Designing a minibinder against an Ltp-like HTH region domain-containing protein

The target is a putative host cell surface-exposed lipoprotein from Actinomycetes, and this is its sequence, possibly one domain of the whole protein: MEEPPAPPVAEAPPAPEAPPAASLSQQNAIGSAESYLDFSAFSRTGLIGQLEFEGFSTEDATFAVDSIAPDWNAQAAEKAQSYLDFSTFSRQGLIDQLVFEGFSVAEAEHGATAVGY
The binder is a 91-residue minibinder, and its starting sequence is: EEEEEEETEEEQAIFIFIFRKSIIHRRKFKKVYDKVEEGIEDEEELENIAIEIIKELAQKEFPDYPIDDEKFWKKVAKKLIKFFRKKKKKK

Structure prediction before any mutation:
């Protein structure tokens, strides 16, 4: 049986599915978060803060970021590489900069190690 | 060529500041980003556009840094444009 989430029929699938279709504000928050992640790496708190800067509520921003569920260690590694492309750092300086970006110490250490520090 | 570049602590602070601003306030850099996506080959024009935005932002945060150090601002702009070009390839 095809899923008749057909336009003419308002039906709700019975399965314990993921949250219902995101509200328009939640959909916009997800789209904005994805656009930022395509542009640069972020820590979890950094990306939430970026969405709040754009005018999204903390609730919608948090929903969007957690729905995407990026690999935060991979984000730290990508951000570390971006910083090294832009400037020079000691290992501790890079870790400190990543913590400033909102990464945990563990994530920052992962990022520094991943870029060869 | 960017290997073997040495920078002062103040220069590094400005690099970091501008890098972060280009992400946080990416709308201010839209003019630069759009031209990178268009494939503009006039490097001097692109750098000049970026420098204008960079100076405006940096002047407020680093008021004591010489605004007329054009070699430095050009260096910042080159790094930023290179960063935007890497993102163009992803999209």
């Amino acid at each position: 049986m095809e899923e008749p989430p057909a336009p003419p029929v308002a039906e709700a699938p019975p399965a314990p599915e993921a949250p219902p279709a995101a509200s328009l504000s939640q959909q916009n928050a997800i789209g904005s978060a994805e656009s930022y992640l395509d542009f640069s790496a972020f820590s979890r708190t950094g990306l939430i803060g970026q969405l709040e800067f754009e005018g999204f509520s903390t609730e919608d921003a948090t929903f969007a970021v957690d729905s995407i569920a990026p690999d935060w260690n991979a984000q730290a590694a990508e951000k570390a590489q971006s910083y090294l492309d832009f400037s020079t750092f000691s290992r501790q300086g890079l870790i400190d900069q990543l913590v400033f970006e909102g990464f945990s110490v563990a994530e920052a250490e992962h990022g520094a190690t991943a870029v060869g520090y | 060529e960017e290997e073997e570049e040495e920078e002062t602590e103040e220069e590094q602070a400005i690099f970091i500041f501008i890098f972060r601003k280009s992400i946080i306030h990416r709308r201010k850099f839209k003019k630069v980003y759009d031209k990178v996506e268009e494939g503009i080959e006039d490097e001097e024009e692109l750098e000049n556009i970026a420098i204008e935005i960079i100076k405006e932002l940096a002047q407020k945060e680093f008021p004591d840094y010489p605004i007329d150090d054009e070699k430095f601002w050009k260096k910042v702009a080159k790094k930023l444009i290179k960063f935007f070009r890497k993102k163009k390839k992803k999209k």

What does the binder meet on this target? Its site is built mostly from helices, with loops between. Greasy aromatic residues dominate: the target's Phe39, Phe42, Phe53, Tyr83, Phe86, Phe89 and Phe100. Around them lie acidic residues, Glu54, Glu78, Asp85 and Glu101, and polar ones such as Ser35, Ser87 and Gln97.

The binder answers with its first helix, where Phe15, Ile16, Phe19 and Ile23 lie against the aromatic surface and Arg20 pairs with the target's Glu101. On helix 2, Arg26 hydrogen-bonds to Ser35 and Arg27 pairs with Glu54. Helix 4 adds Phe83 and Phe84 against Phe39, and Lys86 and Lys87 facing Asp85 and Glu78.

No measured binding stands behind what follows: the structures and the verdicts alike are computed. Each candidate modifies the current lead, which changes only when a candidate surpasses it.

What happens with leucine in place of Phe15, on the binder's first helix, where the ring rests against the target's Phe86?

Prediction: the substitution is beneficial, and leucine becomes part of the current lead. Oddly, the visible contact shrinks. Phe15 lies firmly against Phe86, while Leu15 only grazes Phe86 and Ser87. The contacts do not explain the gain.

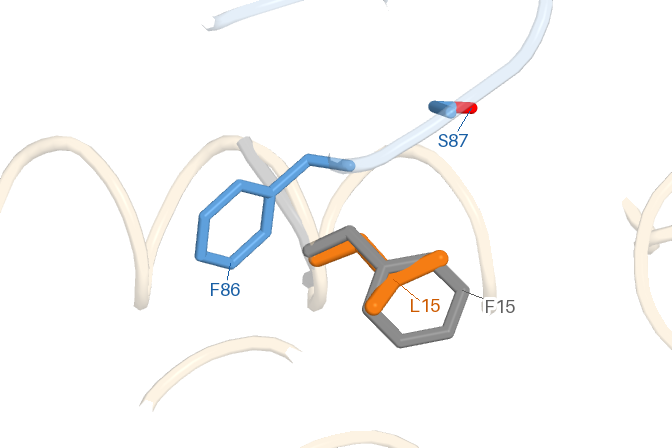
Leucine in place of the binder's Phe15, near the target's Phe86 and Ser87, with the old side chain gray, the new one orange and the target's residues blue. Only one of the repeated predictions is pictured each time, with dashes for its possible hydrogen bonds; the text counts only contacts that most of the models share.

Now consider two polar replacements: asparagine in place of Arg20 on helix 1, and serine in place of Arg26 on helix 2. Can shorter, uncharged side chains do the work of these arginines?

Prediction: the pair is strongly deleterious, and the lead stands. Arg20 packs on the target's Phe100 and Glu101 and forms a salt bridge with Glu101; Arg26 hydrogen-bonds to Ser35 and packs on Tyr36 and Phe39. With both replaced, the model finds no dependable placement for the binder. Losing two positive charges and their reach probably hurts, but the shares cannot be separated.

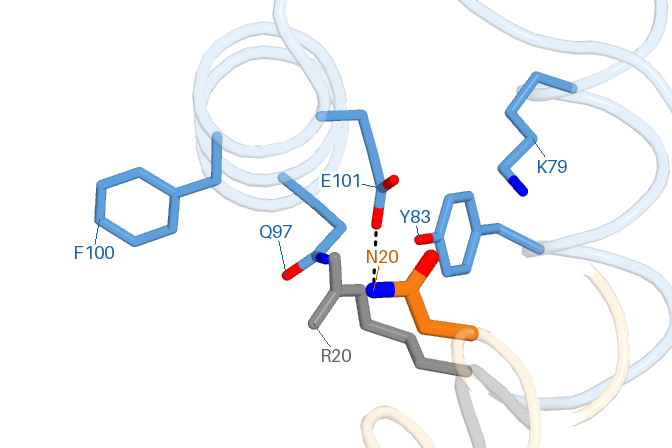
Asparagine in place of the binder's Arg20, near the target's Lys79, Tyr83, Gln97, Phe100 and Glu101.

What if the binder takes isoleucine in place of Leu15, phenylalanine in place of Ser22 and tryptophan in place of Phe83, all facing the aromatic surface?

Prediction: the modelled interface deteriorates badly, and the lead is kept. Ile15 gains firmer packing on the target's Phe86, and Phe22 touches Phe39 no more than Ser22 did. Trp83 keeps Phe86 but loses Phe39, which the binder's Arg26 also stops packing against. Poorer cover of Phe39 may contribute, though no single substitution can be blamed.

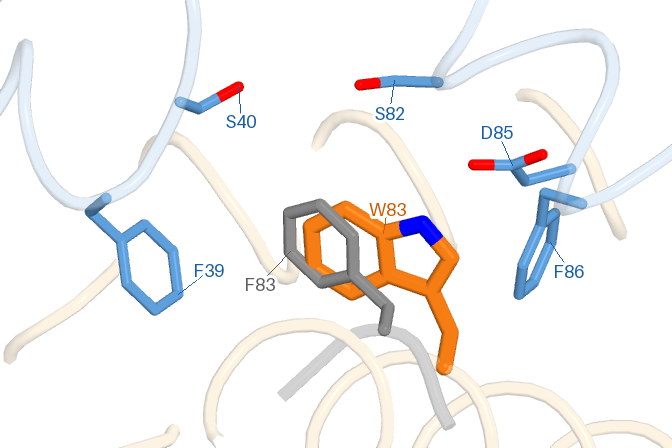
Tryptophan in place of the binder's Phe83, near the target's Phe39, Ser40, Ser82, Asp85 and Phe86.

Two more helix 1 positions change together: leucine in place of Arg20, and methionine in place of Ile23. Does more grease help near Glu101?

Prediction: the effect is strongly negative, so the current lead remains. Arg20 supplies the salt bridge to the target's Glu101, and Ile23 packs on Phe39, Ser40 and Phe42. The altered binder has no reliably modelled position, so its new contacts cannot be read. Leucine cannot pair with an acid, which is a likely part of the cost, but methionine's share is unknown.

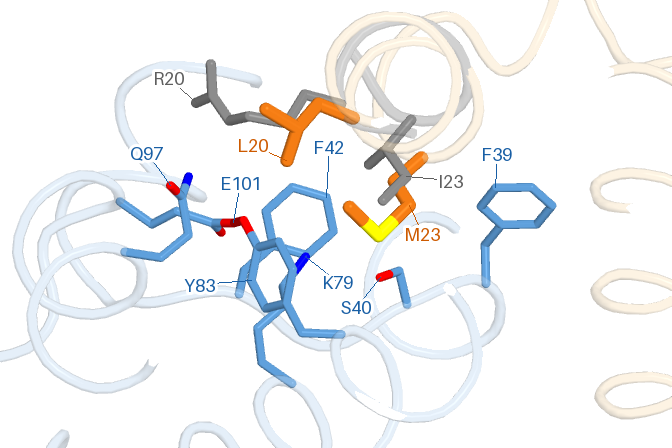
Leucine in place of the binder's Arg20 and methionine in place of its Ile23, near the target's Phe39, Ser40, Phe42, Lys79, Tyr83, Gln97 and Glu101.

How does the interface respond to proline in place of Glu7, in the loop before helix 1, together with arginine in place of Lys87 on helix 4?

Prediction: this candidate is neutral, and the lead does not change. Glu7 hydrogen-bonds to the target's Ser87; Pro7 merely brushes Ser87 and Thr88. Arg87 keeps the packing on Phe39 and the salt bridge with Glu78, and adds a hydrogen bond to the backbone of Phe39. One plausible reading is that the loss and the gain offset each other.

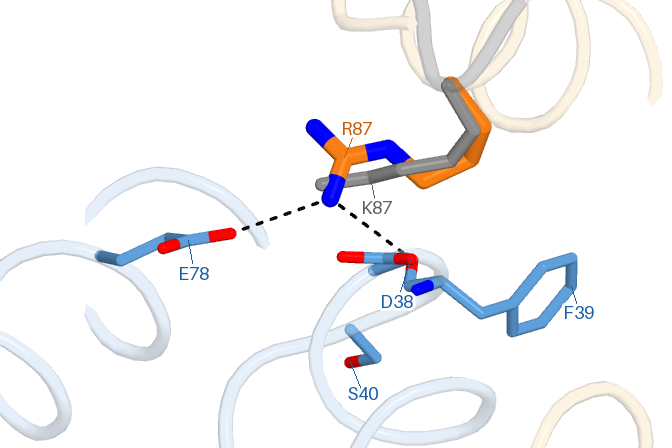
Arginine in place of the binder's Lys87, near the target's Asp38, Phe39, Ser40 and Glu78.

Phe19 sits mid-helix, against the target's Lys79, Ser82, Tyr83 and Phe86. Would leucine in place of Phe19 serve as well?

Prediction: the substitution is expected to reduce affinity, and it is not adopted. Leu19 still packs on Ser82, Tyr83 and Phe86 but lets go of the target's Lys79. Small packing gains by the binder's Glu7 and Leu15 do not make up for it. The likely reason is that leucine is smaller and has no aromatic ring.

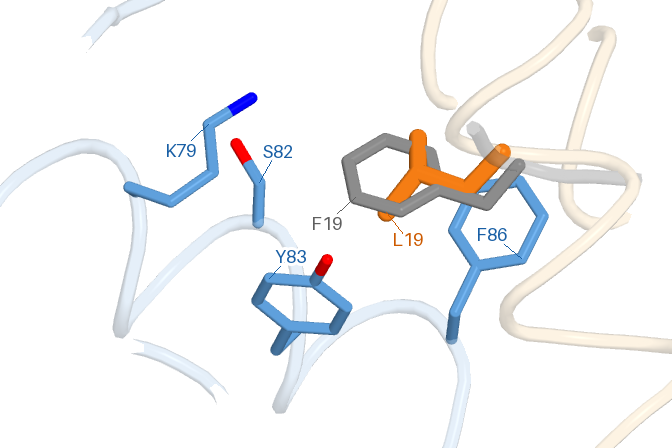
Leucine in place of the binder's Phe19, near the target's Lys79, Ser82, Tyr83 and Phe86.

If leucine is smaller, what about going larger, with tryptophan in place of Phe19, while aspartate takes the place of Arg27 on helix 2?

Prediction: the pair is computed to be highly unfavorable, and the lead holds. Trp19 touches the same four target residues as Phe19. Asp27, however, loses the salt bridge with the target's Glu54 and makes no lasting contact. Placing a negative charge where a positive one met an acid is a probable source of harm.

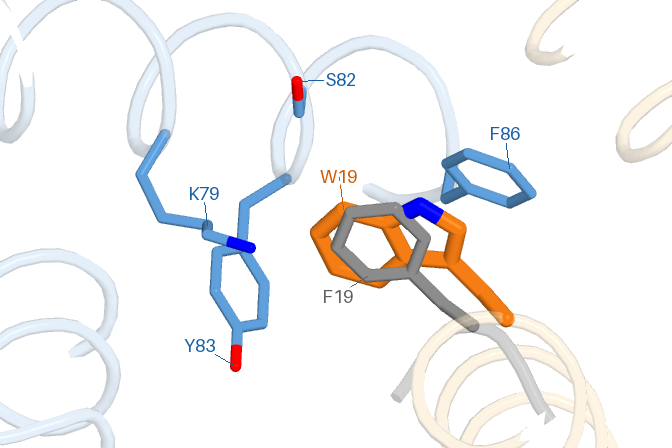
Tryptophan in place of the binder's Phe19, near the target's Lys79, Ser82, Tyr83 and Phe86.

Can the two be told apart? Keep Arg27, and make only tryptophan in place of Phe19.

Prediction: the effect is still negative, though less severe, and the lead stays put. Trp19 keeps all of Phe19's packing, and Leu15 gains contact with the target's Phe86, but the binder's Leu80 loses its own. Tryptophan's extra bulk may crowd this spot. The comparison also suggests that aspartate at position 27 adds harm of its own.

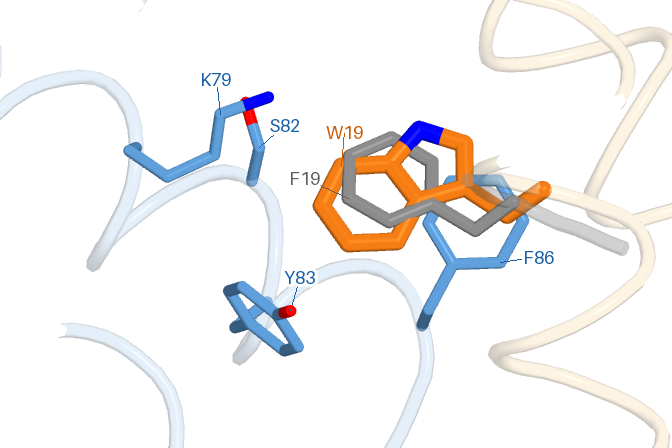
Tryptophan alone in place of the binder's Phe19, near the target's Lys79, Ser82, Tyr83 and Phe86.

What follows from valine in place of Ile16 on helix 1, with asparagine in place of Lys87 on helix 4?

Prediction: the combination is about neutral, and the lead is unchanged. Val16 keeps Tyr83 but gives up the target's Phe89 and Gln97. Asn87 still packs on Phe39 without the salt bridge to Glu78. Nearby, Glu7 packs on Ser87 while Gln12 loses a hydrogen bond to it. The lost contacts carry no clear net cost, and the contacts do not show why.

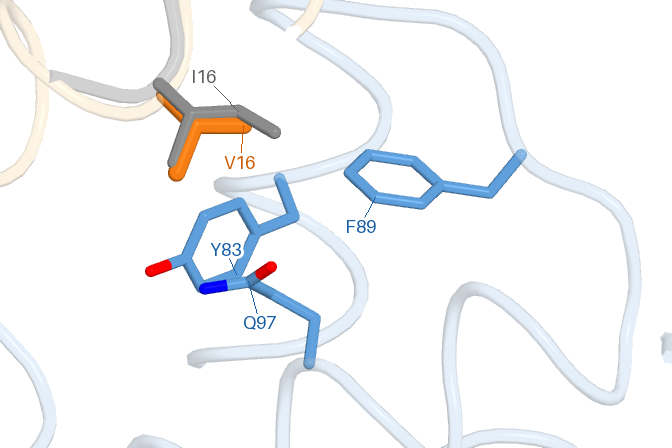
Valine in place of the binder's Ile16, near the target's Tyr83, Phe89 and Gln97.

Three substitutions come next: methionine in place of Glu4 and glycine in place of Glu7, both in the leading loop, and lysine in place of Arg27. What do they do together?

Prediction: the modelled interface deteriorates, and the lead is retained. Lys27 preserves the salt bridge with the target's Glu54. Glu4 loses a faint touch on Thr88, and Glu7 loses its hydrogen bond to Ser87, since glycine has no side chain to offer. That last loss may matter most, but the three are not tested separately here.

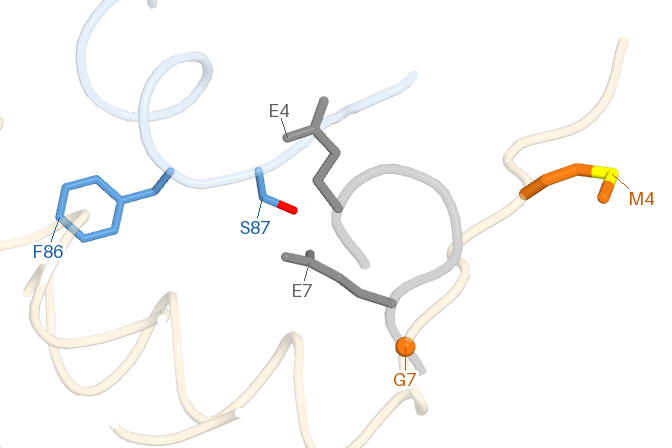
Methionine in place of the binder's Glu4 and glycine in place of its Glu7, near the target's Phe86 and Ser87.

The binder has its own Lys79, on helix 4, which packs on the target's Phe86 and hydrogen-bonds to that residue's backbone. Can histidine in place of Lys79 stand in?

Prediction: the single substitution is strongly deleterious and is left behind. His79 keeps the packing on Phe86, but its hydrogen bond moves to the backbone of Asp85. Histidine is shorter and usually uncharged, so it may replace lysine poorly beside this acidic residue.

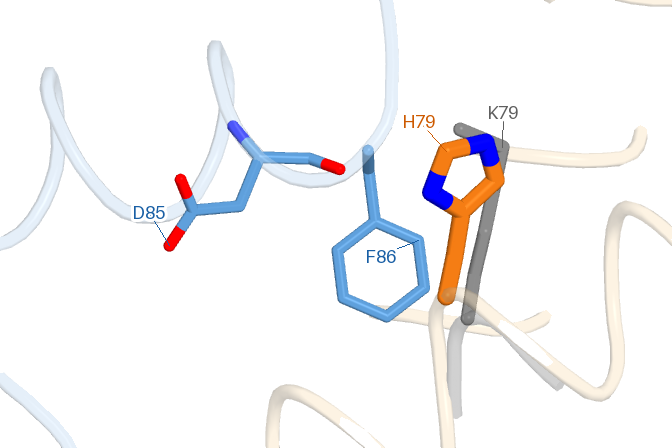
Histidine in place of the binder's Lys79, near the target's Asp85 and Phe86.

What if leucine stands in place of both Phe19 and Arg20, with lysine in place of Arg27?

Prediction: affinity is expected to fall sharply, and the lead survives. The model no longer settles on a position for this binder. Before the change, Phe19 packs on four target residues, Arg20 pairs with Glu101 and Arg27 with Glu54. Loss of the charge at position 20 is a reasonable suspect, but the combination does not prove it.

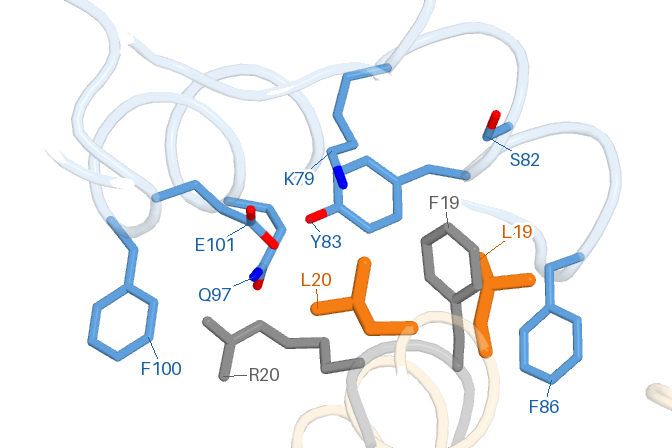
Leucine in place of the binder's Phe19 and Arg20, near the target's Lys79, Ser82, Tyr83, Phe86, Gln97, Phe100 and Glu101.

Position 87 lies beside the target's Phe39. Does an aromatic ring belong there, with tyrosine in place of Lys87?

Prediction: the substitution is unfavorable, and lysine stays. Tyr87 packs on Asp38 and Phe39 but gives up the salt bridge with Glu78. Asparagine gave that up too, in a neutral pair, so the missing charge alone is a doubtful explanation; the bulky ring may simply suit this spot poorly.

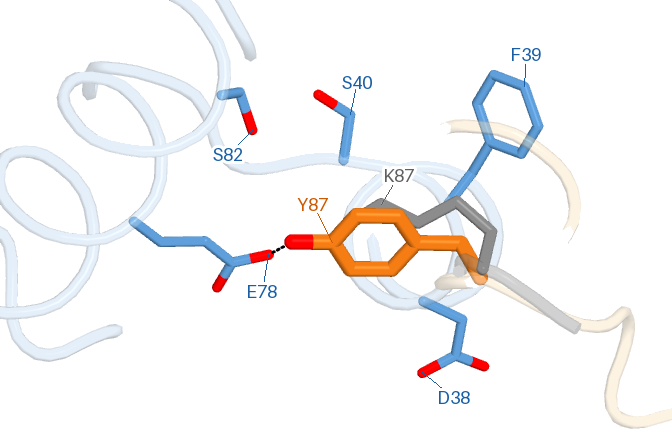
Tyrosine in place of the binder's Lys87, near the target's Asp38, Phe39, Ser40, Glu78 and Ser82.

Leucine in place of Ile16 keeps the same number of carbons and the same greasiness. Does shape alone matter here?

Prediction: the effect is strongly negative, and the lead keeps isoleucine. Leu16 holds the target's Tyr83 and Phe89 but loses Gln97. Other binder residues even gain contacts, Ile24 with Phe53 and Arg26 with the backbone of Ser35. The contacts hardly account for so large a drop; leucine's different branching may fit less well.

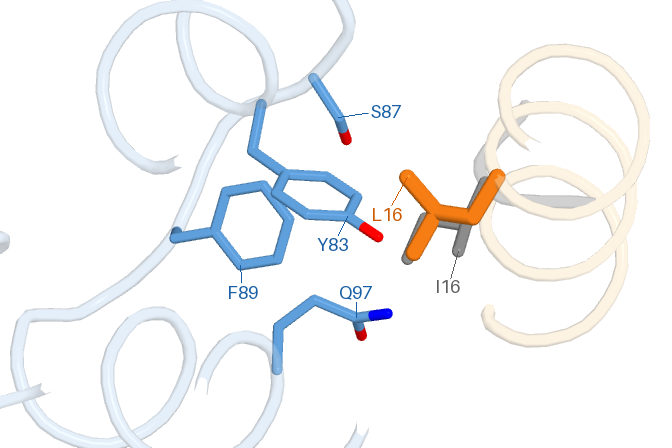
Leucine in place of the binder's Ile16, near the target's Tyr83, Ser87, Phe89 and Gln97.

How about lysine in place of Glu5, histidine in place of Arg26 and threonine in place of Lys86?

Prediction: this trio is highly deleterious, and the lead is untouched. Position 5 has no steady target contact before or after. His26 keeps Tyr36 but loses the hydrogen bond to Ser35 and the packing on Phe39, while Thr86 loses the salt bridge with Asp85. Giving up long, charged side chains is the probable trouble, with the blame undivided.

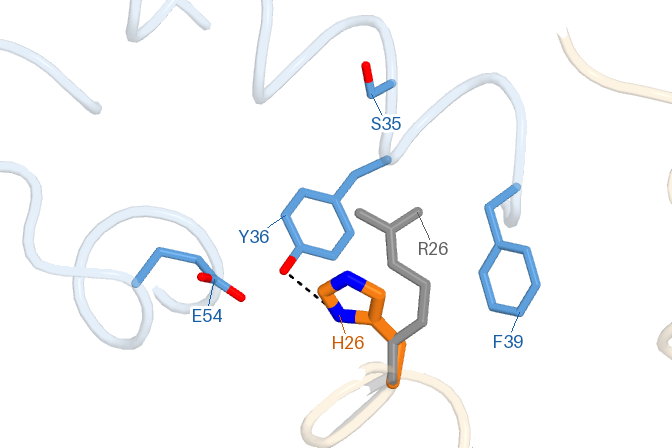
Histidine in place of the binder's Arg26, near the target's Ser35, Tyr36, Phe39 and Glu54.

Three helix 1 positions now move together: valine in place of Ile16, methionine in place of Ser22 and tryptophan in place of Ile23. Can the helix accommodate them?

Prediction: the modelled interface worsens greatly, and the lead stays as it is. The binder's placement becomes uncertain, so there are no trustworthy new contacts to compare. Ile23 normally packs on the target's Phe39, Ser40 and Phe42, where tryptophan's much larger ring may be hard to fit. That remains a guess, because three substitutions arrive at once.

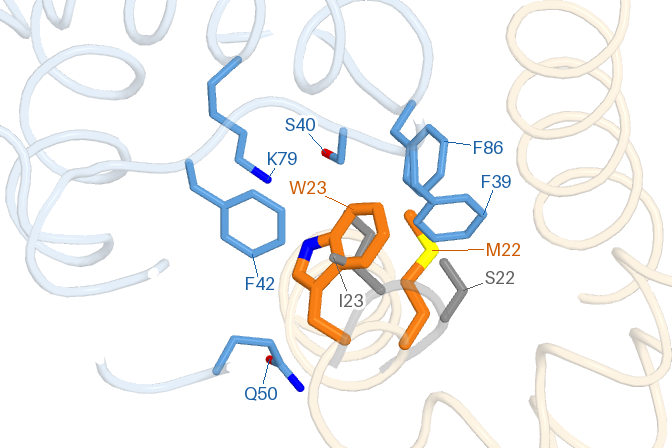
Methionine in place of the binder's Ser22 and tryptophan in place of its Ile23, near the target's Phe39, Ser40, Phe42, Gln50, Lys79 and Phe86.

Suppose leucine returns in place of Phe19, now with asparagine in place of Glu4. Does the company change the verdict?

Prediction: the pair is deleterious, much as leucine alone is, and it is set aside. Leu19 again loses the target's Lys79 while keeping Ser82, Tyr83 and Phe86. Asn4 drops Glu4's faint touch on Thr88. The smaller, non-aromatic side chain at position 19 remains the likelier cause.

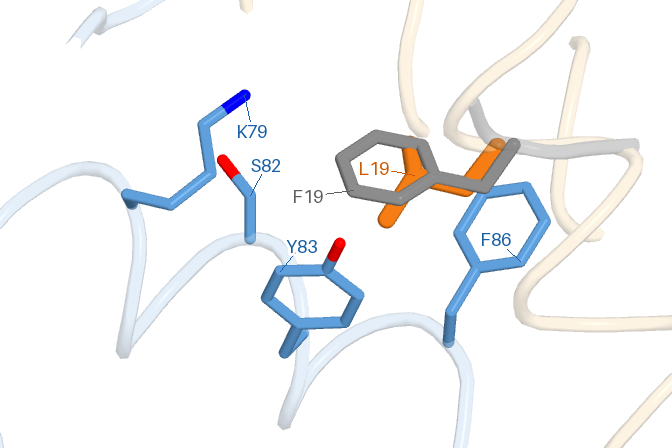
Leucine in place of the binder's Phe19, tested alongside a change at Glu4, near the target's Lys79, Ser82, Tyr83 and Phe86.

What about tyrosine in place of Phe19, which keeps the ring and adds a hydroxyl, with valine in place of Ile23?

Prediction: the pair is beneficial, and both substitutions enter the current lead. Tyr19 keeps all of Phe19's packing and adds hydrogen bonds to the target's Ser40 and Lys79. Val23 still packs on Ser40 and Phe42 but releases Phe39, and the binder's Leu80 loses Phe86. The new polar contacts plausibly help, though valine's part is not isolated.

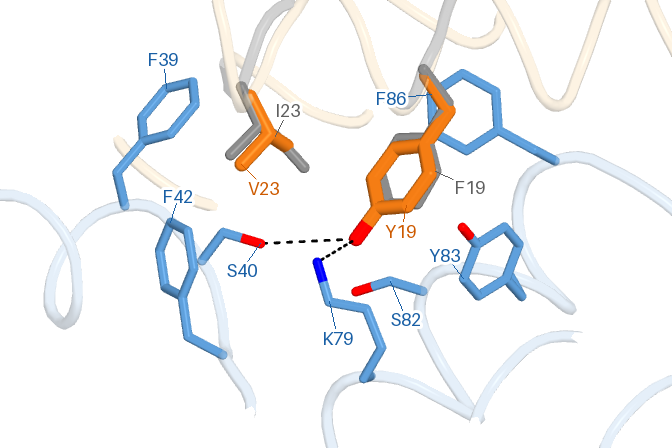
Tyrosine in place of the binder's Phe19 and valine in place of its Ile23, near the target's Phe39, Ser40, Phe42, Lys79, Ser82, Tyr83 and Phe86.

On this new lead, try valine in place of Ile16, tryptophan in place of Phe83 and glutamine in place of Lys87. Does tryptophan behave differently in these surroundings?

Prediction: the modelled interface improves, and all three are carried forward. Trp83 now packs on the target's Phe39, Ser40, Ser82, Asp85 and Phe86 and hydrogen-bonds to Ser82. Val16 keeps Tyr83 and Phe89 without Gln97. Gln87 loses the salt bridge with Glu78 and touches its neighbors only lightly, while Tyr19 loses its bond to Ser40. Tryptophan's broad ring probably offsets these losses, but the three are not separated.

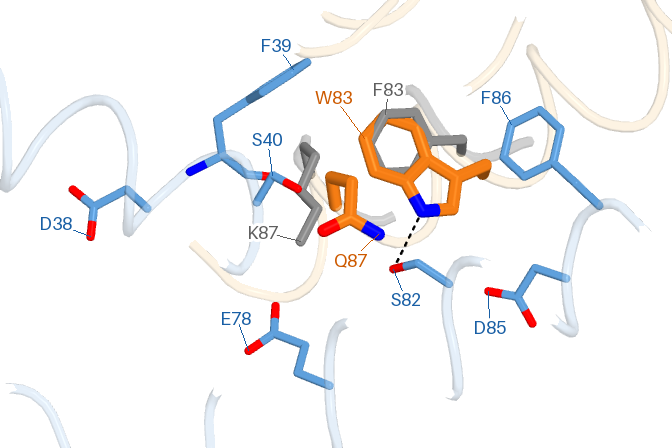
Tryptophan in place of the binder's Phe83 and glutamine in place of its Lys87, near the target's Asp38, Phe39, Ser40, Glu78, Ser82, Asp85 and Phe86.

This lead is the best design overall, predicted to be far better than the start. It carries Leu15, Val16, Tyr19, Val23, Trp83 and Gln87, and its sequence is: EEEEEEETEEEQAILVFIYRKSVIHRRKFKKVYDKVEEGIEDEEELENIAIEIIKELAQKEFPDYPIDDEKFWKKVAKKLIKWFRKQKKKK

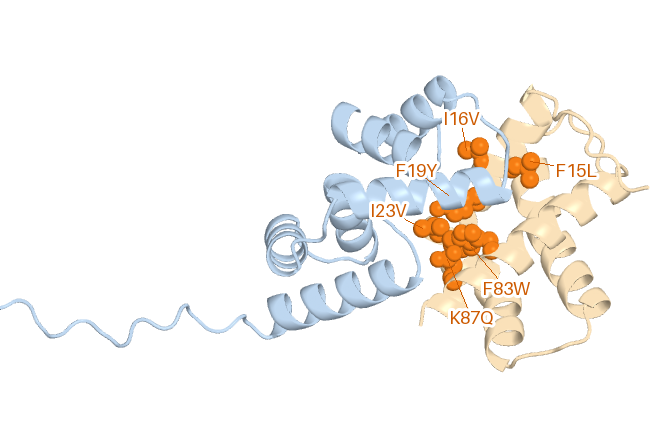
The whole final complex, with the target pale blue, the binder pale orange and the side chains that differ from the start shown as orange spheres.

What, then, does this target want from a binder? The predictions favor an aromatic residue at position 19 that is neither too small nor too large: leucine and tryptophan each lose to phenylalanine, and tyrosine is in the better pair. At position 16 they favor isoleucine or valine over leucine. Position 15 does well with leucine rather than phenylalanine, for reasons the contacts leave open. Valine at 23 and tryptophan at 83 belong to improved combinations, but tryptophan at 83 also appears in a poor one, so its surroundings seem to matter.

Around that greasy center, the predictions favor long, positively charged side chains facing the target's acids: Arg20 toward Glu101, Arg27 toward Glu54 and Lys86 toward Asp85. Arg26 serves Ser35, Tyr36 and Phe39. Every candidate that removes the charge at 20 fares far worse, though always in company. The binder's Lys79 is the clearest case, since histidine alone is strongly unfavorable there. Position 87 is more forgiving: arginine, asparagine and glutamine all appear in neutral or better combinations, while tyrosine does poorly. In the final model, Lys90 pairs with Glu78 instead.

What should be avoided? The predictions speak against leucine at 16 or 19, tryptophan at 19, histidine at 79 and tyrosine at 87. More tentatively, they warn against an acid at 27 and against uncharged replacements for Arg20.